User: The target is coenzyme PQQ synthesis protein D (PqqD), from bacteria.

Target sequence: MALFRSPPKKPTQPDRARARREFLALRPARNPRIEWSEIEGKAILQIPRANSWKVKIINVFFPVPEDKKVVLDAIGSHVWTRCDGANRIEDLSRELQREYKLGAREAELSLQQFFKDLGRRGYIGFAVEKKSVGT

Starting nanobody, numbered sequentially: QVQLQESGGGLVQPGGSLRLSCAASGSSGSILQMGWYRQAPGKQREQVATISSGGNINYADSVKGRFTISRDNAKNTVYLQMNSLKPEDTAVYYCNALFYLSPLLFLISWGQGTQVTVSS

This is the structural model for those sequences.
């Protein structure tokens, strides 16, 4: 017998704890199609726009937007260089706490926002092990 | 379907050299990045070197100048040339490969590892 549906409801303490553990276990990976370099401790990402210069030559009568550069700050650059598909977010959180003297909650929130933003833009994805997640 | 076969590990004296190989077999046309990682006893697995399909290479600071990662695209094989080996390089070395699955979702596959021991 299903209990009443009460509820969908507020996440319980165990539900929030499970969600946090799942987040910390994720393995972020840089999108390998994005070229990047590091200059003076900052990562500089070369984001392809719509067309390459080769397509521009073929379609010479239409303007082609320039490639976009994204410059990450010191903390973002640290995280970006560590996103190799194998490091867990938990490892990154510990590094931020140690290297930048962030509190644990502060480091986790920063990483949540960072990966939300970069994931939405397609700069970062997440790696899963073969045959472990229904692939 | 992709299988990674490491080789080249062994026992070597400090200052010596080893060359690790990792051959990818099976349906390997979608490999986007390969890399070498190591795990010493009692420590977490750490990146040693990665090489992307576009040629971007990244090394751990502890191995820069001593280790060189390279790739033979015709053989779907990645190599790690390890020179000037030190006892602290002792670890099991793992190859991995990152595959495109769907937008922003990647598969990572690991080899079984090969032991490298540097001792006098």
């Amino acid at each position: 017998m299903a209990l009443f549906r009460s509820p969908p409801k507020k996440p319980t303490q165990p539900d929030r704890a499970r969600a946090r553990r799942e987040f910390l276990a994720l393995r972020p990976a840089r999108n390998p199609r994005i070229e990047w370099s590091e200059i003076e401790g900052k990562a500089i990402l070369q984001i392809p726009r719509a067309n390459s210069w080769k397509v521009k030559i073929i379609n010479v009568f239409f303007p082609v937007p320039e490639d976009k550069k994204v410059v990450l700050d010191a903390i973002g650059s640290h995280v970006w260089t560590r996103c190799d598909g194998a490091n867990r977010i938990e490892d990154l959180s510990r590094e931020l706490q140690r290297e930048y003297k962030l509190g644990a909650r502060e480091a986790e929130l920063s990483l949540q926002q960072f990966f939300k933003d970069l994931g939405r833009r397609g700069y970062i994805g997440f790696a899963v092990e073969k045959k472990s997640v229904g692939t | 379907q992709v299988q990674l076969q490491e080789s080249g590990g062994g026992l070597v004296q400090p200052g010596g050299s080893l060359r690790l190989s990792c051959a990818a077999s099976g349906s390997s046309g979608s490999i986007l990045q390969m890399g070498w990682y190591r795990q010493a006893p009692g420590k977490q697995r750490e990146q040693v070197a990665t090489i992307s399909s576009g040629g971007n290479i990244n090394y751990a600071d502890s191995v820069k100048g001593r280790f060189t990662i390279s790739r033979d695209n015709a053989k779907n094989t990645v190599y790690l040339q390890m020179n000037s080996l030190k006892p602290e390089d002792t670890a099991v070395y793992y190859c991995n490969a990152l595959f495109y699955l769907s937008p922003l979702l990647f598969l990572i596959s690991w080899g079984q590892g090969t032991q490298v021991t540097v001792s006098s």

Reply: Every structure and outcome here is a computed prediction, and no binding was measured.

User: What does Phe106→Arg do in the binder's CDR3?

Reply: Phe106 rests against the target's Ala29, Pro32 and Gly125, while its backbone hydrogen-bonds to target Phe126 and Val128. The substitution is computed to be unfavorable, so the starting design remains the incumbent. No reliable binding pose emerges. Arginine probably suits this small, nonpolar patch less well than a flat aromatic ring.

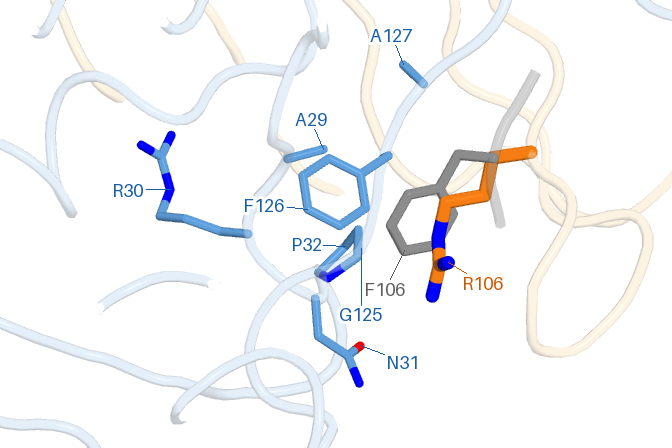
Phe106→Arg laid onto the incumbent's pose, with the old side chain gray, the new one orange and target residues, including Ala29, Pro32 and Gly125, blue. Each close-up shows one of several predicted models, with close polar atoms joined by dashes; the text counts only contacts that most of the models share.

User: What about Leu105→Tyr + Phe106→Asp?

Reply: Leu105 only grazes target Phe126 and Val128, and Phe106 has the contacts just described. This pair is computed to be unfavorable, with no dependable pose. Trading the ring for a charge is again a plausible cause, though the tyrosine may contribute.

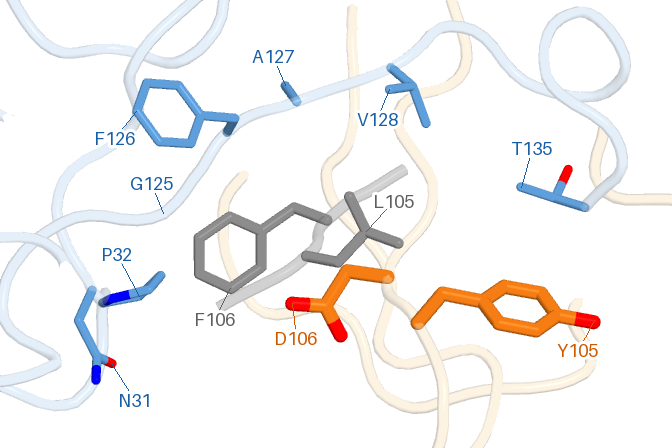
Leu105→Tyr + Phe106→Asp laid onto the incumbent's pose, near target Pro32, Phe126 and Val128.

User: And Asn56→Ala + Leu104→Ala?

Reply: Asn56, in CDR2, lies against target Trp36 and hydrogen-bonds to its backbone. Leu104 touches target Gly122 and pairs backbones with Phe126. The result is computed to be unfavorable, and the binder's placement becomes uncertain. Alanine offers neither the amide's hydrogen bond nor leucine's reach, so either loss could matter.

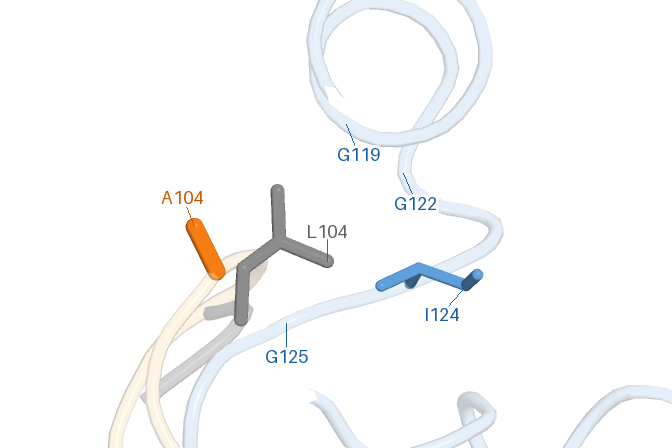
Leu104→Ala beside target Gly122, Ile124 and Gly125.

User: How does Leu105→Met + Ile108→Leu fare?

Reply: Leu105 has only its light contacts. Ile108 meets target Ala86, Ala127 and Glu129, with a backbone hydrogen bond to Val128. The design is computed to be strongly favorable and becomes the incumbent.

Met105 still just brushes the target. Leu108 gives up Ala127 but adds a backbone hydrogen bond to target Lys130, while binder Leu107 loses contact with Val128. Longer backbone pairing along the target's strand may explain the gain, although the substitutions cannot be credited separately.

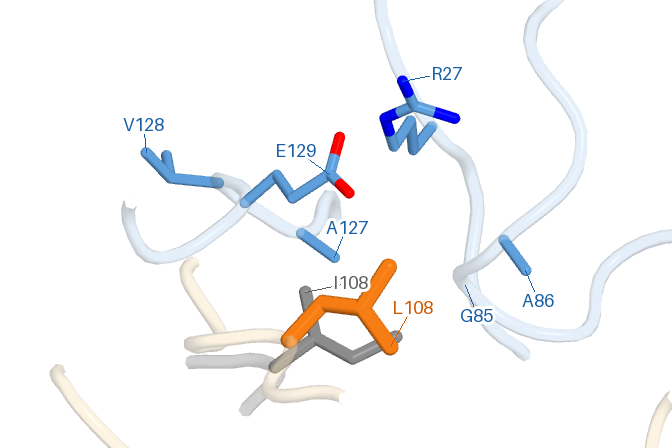
Ile108→Leu near target Ala86, Ala127, Val128 and Glu129.

User: What happens with Ser52→Arg + Leu107→Phe?

Reply: Ser52, in CDR2, has no lasting target contact, and Leu107 leans on target Lys130. Together the substitutions are computed to be very unfavorable, leaving no trustworthy pose. Both add bulk and might crowd the interface, but the contacts do not settle the cause.

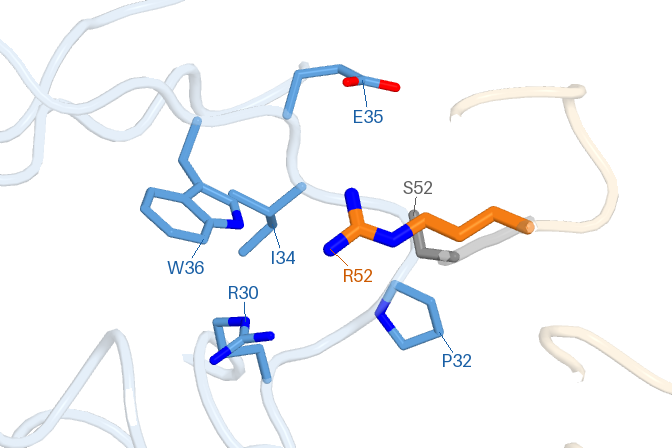
Ser52→Arg near target Arg30, Ile34, Glu35 and Trp36.

User: And Ile57→Thr + Leu108→Pro?

Reply: Ile57 makes no consistent contact, whereas Leu108 touches target Ala86 and Glu129 and pairs backbones with Val128 and Lys130. This design is computed to be highly unfavorable and finds no clear binding position. Proline is the likelier culprit, because it lacks a backbone NH and fits poorly in paired strands.

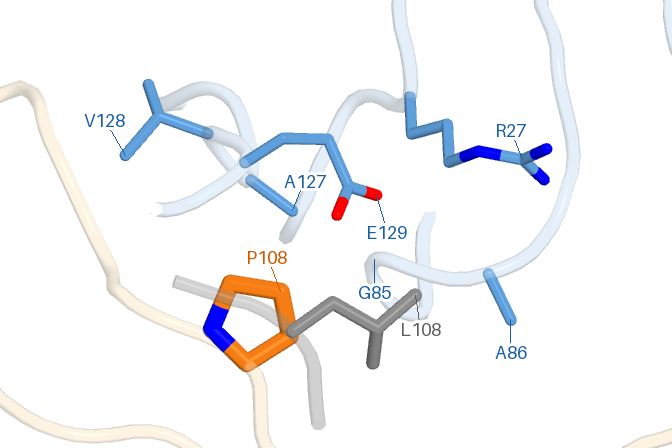
Leu108→Pro near target Ala86, Val128 and Glu129.

User: What about Leu98→Asp + Leu104→Asn?

Reply: Leu98 skims target Ala29, Asp84, Gly85 and Ala127. Leu104 now covers target Gly122 and Gly125, alongside its backbone bond to Phe126. The change is computed to be markedly unfavorable, with no reliable pose. Both sites lose nonpolar surface, and the new aspartate might also repel the target's Asp84.

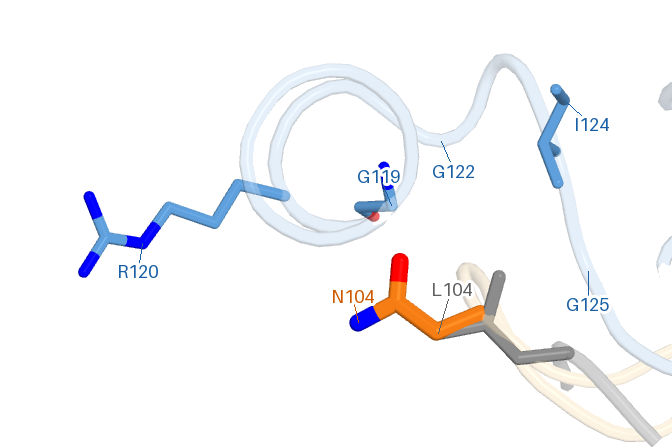
Leu104→Asn near target Gly122, Ile124 and Gly125.

User: How about Leu98→Ser + Leu107→Phe?

Reply: Leu98 has those same glancing contacts, and Leu107 rests on target Lys130. The combination is computed to be very unfavorable, and its pose is unresolved. Serine could leave a gap, or the phenylalanine, shared with an earlier unfavorable design, could fit badly.

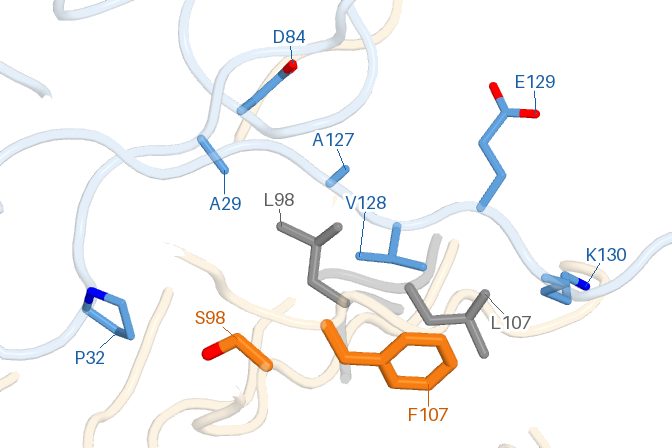
Leu98→Ser + Leu107→Phe near target Ala29, Asp84, Ala127 and Lys130.

User: What comes of Phe106→Glu + Ser109→Arg?

Reply: In the incumbent, Phe106 contacts target Ala29, Gly125 and Ala127 and retains both backbone bonds. Ser109 just reaches target Lys130. The outcome is computed to be strongly unfavorable, without a credible pose. Glutamate would bring charge to a nonpolar patch, and arginine might repel Lys130.

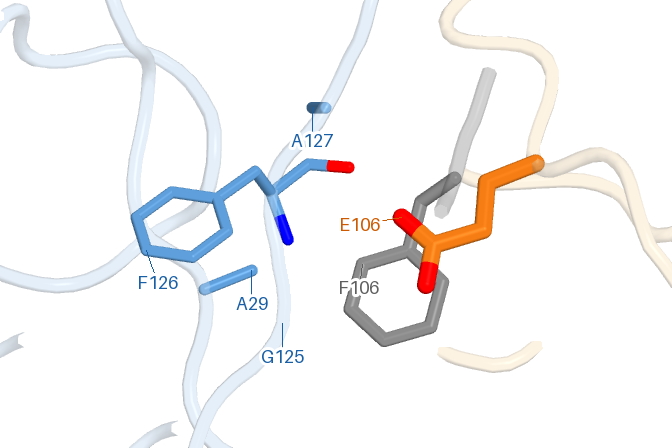
Phe106→Glu laid onto the incumbent's pose, beside target Ala29, Gly125 and Ala127.

User: And Asn56→Trp + Leu98→Ile?

Reply: Asn56 holds target Trp36 through packing and a hydrogen bond, while Leu98 lightly touches the area around target Gly85. These substitutions are computed to be highly unfavorable, and no placement is convincing. Tryptophan probably cannot reproduce the small amide's bonding geometry, though isoleucine's different branching may also matter.

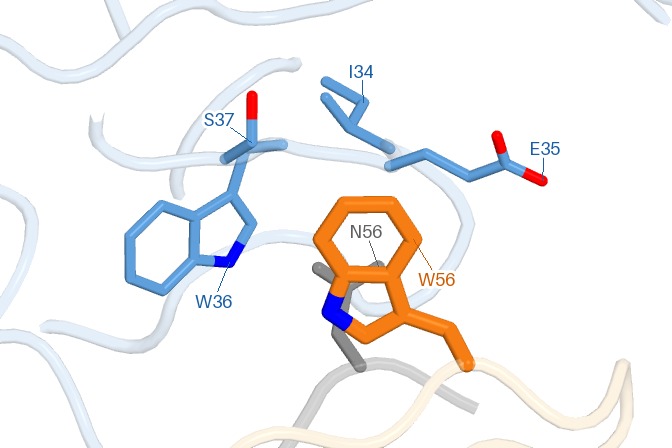
Asn56→Trp near target Ile34, Glu35, Trp36 and Ser37.

User: What does Asn58→Leu + Asn96→Phe do?

Reply: Asn58, in CDR2, hydrogen-bonds to the backbone of target Thr81, and Asn96 grazes target Ala86. The pair is computed to be favorable, making this the new incumbent.

Leu58 nestles against target Trp36 and Thr81, and Phe96 against target Asp84 and Ala86. Binder Thr50 gains contact with Asp84 and binder Leu108 with Arg27, while binder Gln33 loses its hydrogen bond to the Asp84 backbone. The added packing seems to outweigh the lost hydrogen bonds, though either substitution could dominate.

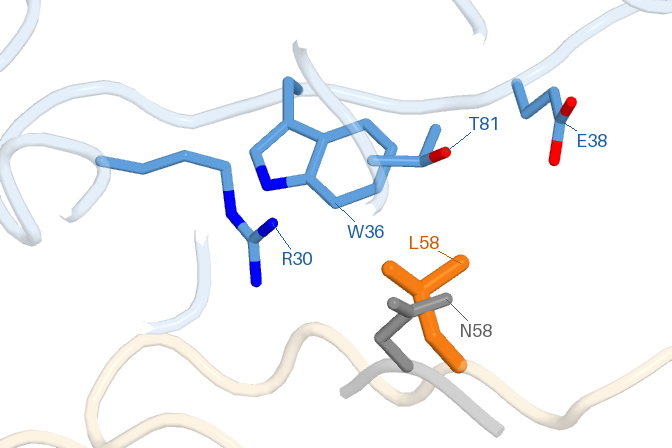
Asn58→Leu near target Trp36 and Thr81.

User: What about Leu104→Asn + Met105→Gln?

Reply: Leu104 now spans target Asn31, Gly122 and Gly125, and Met105 brushes target Phe126. This design is computed to be unfavorable. Asn104 keeps only the backbone bond to Phe126. Gln105 reaches target Val128, and binder Gln47 hydrogen-bonds to target Asp84, but these gains apparently do not repay the lost leucine packing.

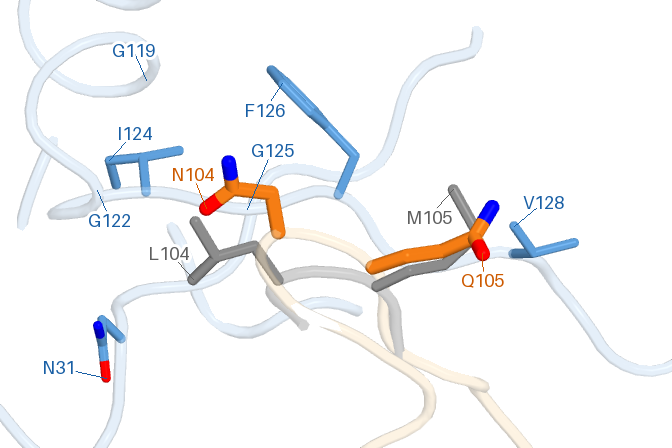
Leu104→Asn + Met105→Gln near target Asn31, Gly122, Phe126 and Val128.

User: And Gln33→Glu + Phe106→Leu?

Reply: Gln33, in CDR1, sits against target Asp84. Phe106 touches target Ala29, Pro32 and Gly125 through Ala127, with its backbone bonds intact. The result is computed to be very unfavorable, with no secure pose. Glutamate could repel Asp84, and leucine, although nonpolar, may not cover the patch as the ring does.

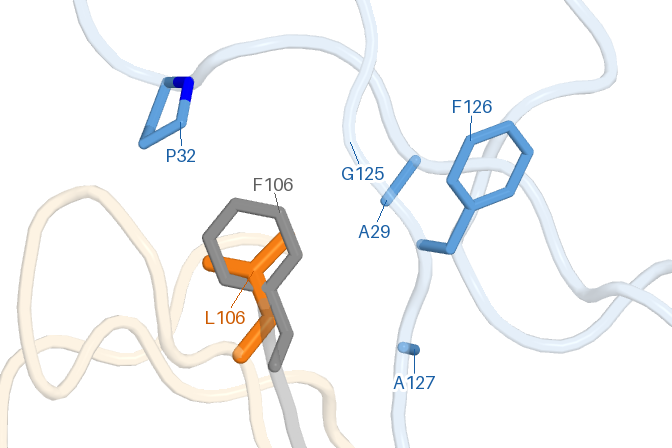
Phe106→Leu laid near target Ala29, Pro32, Gly125 and Ala127.

User: How does Leu104→Thr fare alone?

Reply: Leu104 covers target Asn31, Gly122 and Gly125. Replacing it is computed to be unfavorable. Thr104 preserves the backbone bond to target Phe126 but none of that packing, and binder Asp61 ends up near the like-charged target Glu99. As the only substitution, this is good evidence that leucine's side chain matters, probably for its nonpolar reach.

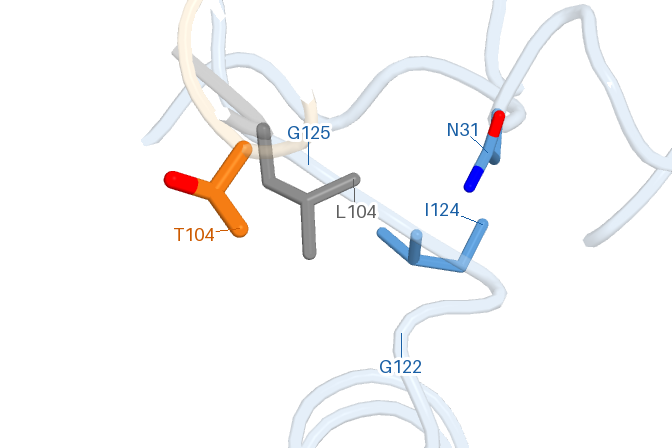
Leu104→Thr beside target Asn31, Gly122 and Gly125.

User: And Leu32→Ala alone?

Reply: Binder Leu32, in CDR1, presses against target Pro32. The substitution is computed to be strongly favorable and joins the incumbent.

Ala32 hardly reaches the proline, but binder Tyr100 now contacts it. Binder Met105 settles against target Phe126, and binder Gln33 regains its hydrogen bond to the Asp84 backbone. Packing is lost between binder Gln33 and Thr50 and target Asp84, and between binder Phe96 and target Ala86. The smaller residue may give CDR3 room to seat better.

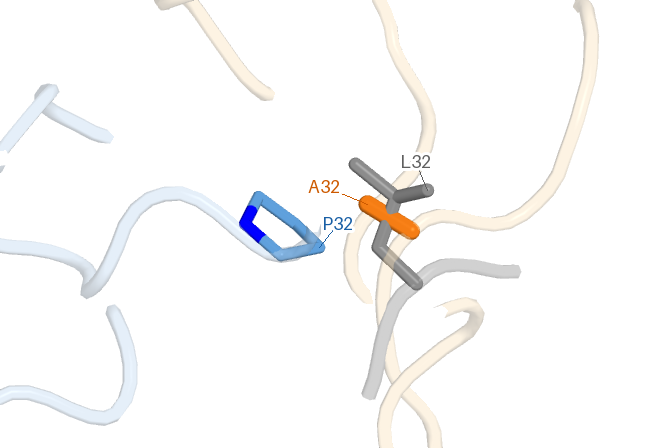
Binder Leu32→Ala beside target Pro32.

User: What about Tyr100→Arg + Leu104→Asp?

Reply: Tyr100 lies on target Pro32, and Leu104 on target Asn31, Gly122 and Gly125. The pair is computed to be highly unfavorable. Arg100 keeps the proline contact but also meets the like-charged target Arg33. Asp104 retains only its backbone bond, and binder Met105 loses its packing against target Phe126. Repulsion and lost packing probably both contribute.

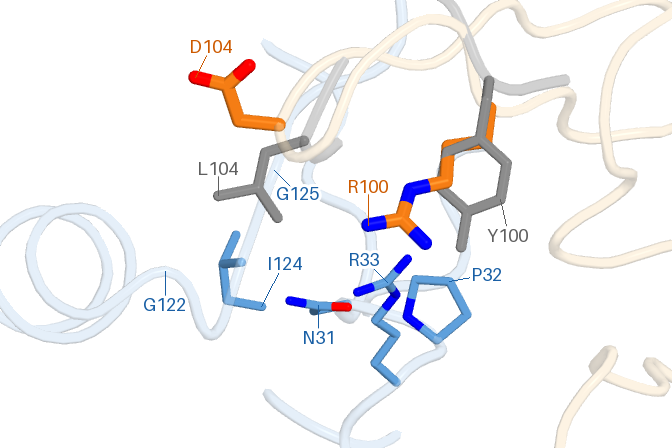
Tyr100→Arg + Leu104→Asp near target Pro32, Arg33, Gly122 and Gly125.

User: And Asn56→Ser + Tyr100→Leu?

Reply: Asn56 touches and hydrogen-bonds to target Trp36, while Tyr100 covers target Pro32. This is computed to be unfavorable. Ser56 touches Trp36 without the bond, and Leu100 has no stable contact. Binder Gln33 trades its Asp84 hydrogen bond for packing, Met105 loses its Phe126 packing, and Trp110 gains packing against target Glu129. Both replacements may be too short for their predecessors' roles.

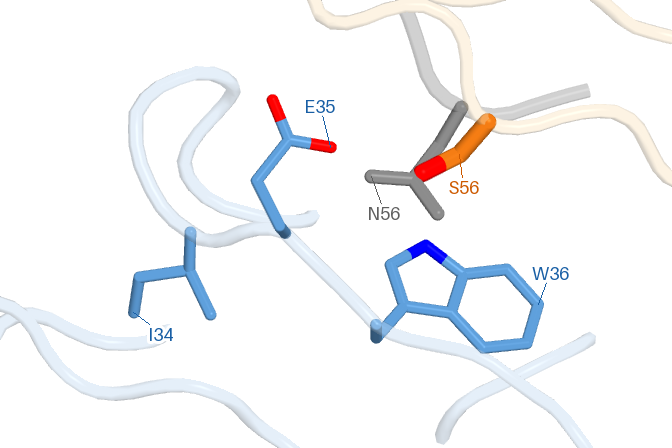
Asn56→Ser near target Ile34, Glu35 and Trp36.

User: What does Gly54→Glu + Phe106→Gln do?

Reply: Gly54, in CDR2, grazes target Pro32 and Glu35. Phe106 contacts target Ala29, Pro32, Gly125 and Ala127 and keeps its backbone bonds. The design is computed to be strongly unfavorable, with no dependable pose. Glutamate might repel Glu35, and glutamine lacks the broad nonpolar face that position 106 appears to need.

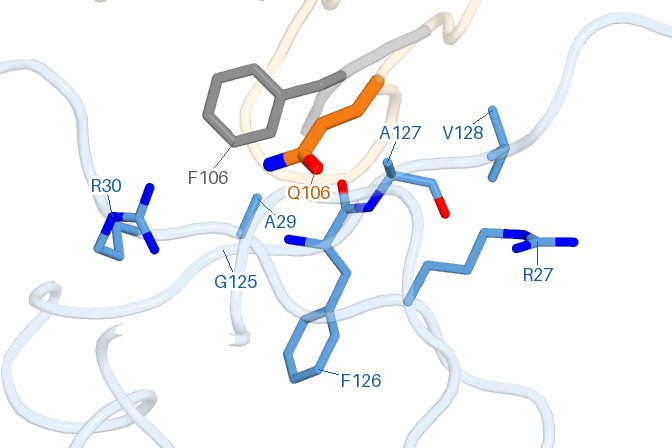
Phe106→Gln laid onto the incumbent's pose, near target Ala29, Gly125 and Ala127.

User: Which design is best overall, and what does this target want?

Reply: The best carries Leu32→Ala + Asn58→Leu + Asn96→Phe + Leu105→Met + Ile108→Leu. It is computed to be far more favorable than the start, with a confidently predicted interface.

Its sequence: QVQLQESGGGLVQPGGSLRLSCAASGSSGSIAQMGWYRQAPGKQREQVATISSGGNILYADSVKGRFTISRDNAKNTVYLQMNSLKPEDTAVYYCFALFYLSPLMFLLSWGQGTQVTVSS

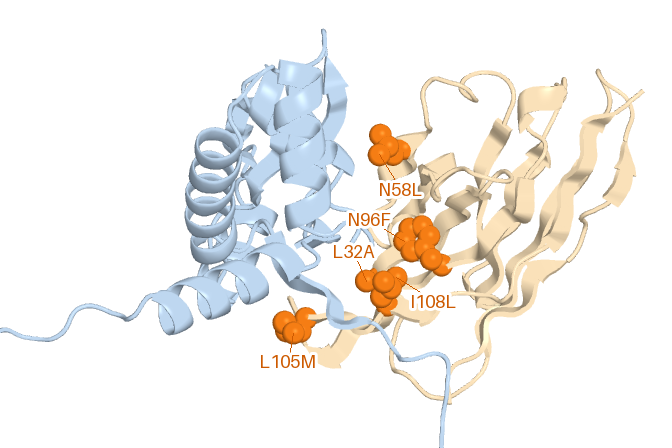
The final complex, with the target pale blue, the binder pale orange and side chains that differ from the start as orange spheres.

The predictions favor a CDR3 whose backbone, at positions 104, 106 and 108, pairs with target Phe126, Val128 and Lys130, and whose nonpolar side chains cover the adjoining surface. Leucine suits 104, over target Gly122 and Gly125, and phenylalanine suits 106, over target Ala29, Pro32 and Ala127. Single substitutions support both. Leu108 and Met105 were favorable together, as were Leu58 and Phe96.

Around this core, the predictions favor a small residue at binder position 32, with Tyr100 against target Pro32, and the amide of Asn56 bonded to the backbone of target Trp36. Binder Gln33 and Tyr37 hydrogen-bond to target Asp84, and Trp110 to target Glu129, although Tyr37 and Trp110 were never varied. Leu98 and Leu107 seem worth keeping, on evidence from paired substitutions only.

The predictions argue against short or polar residues at 104, losing the ring at 106, proline in the paired strand, and like charges beside target Arg33, Glu35, Asp84 or Lys130, although those proline and like-charge substitutions never came alone.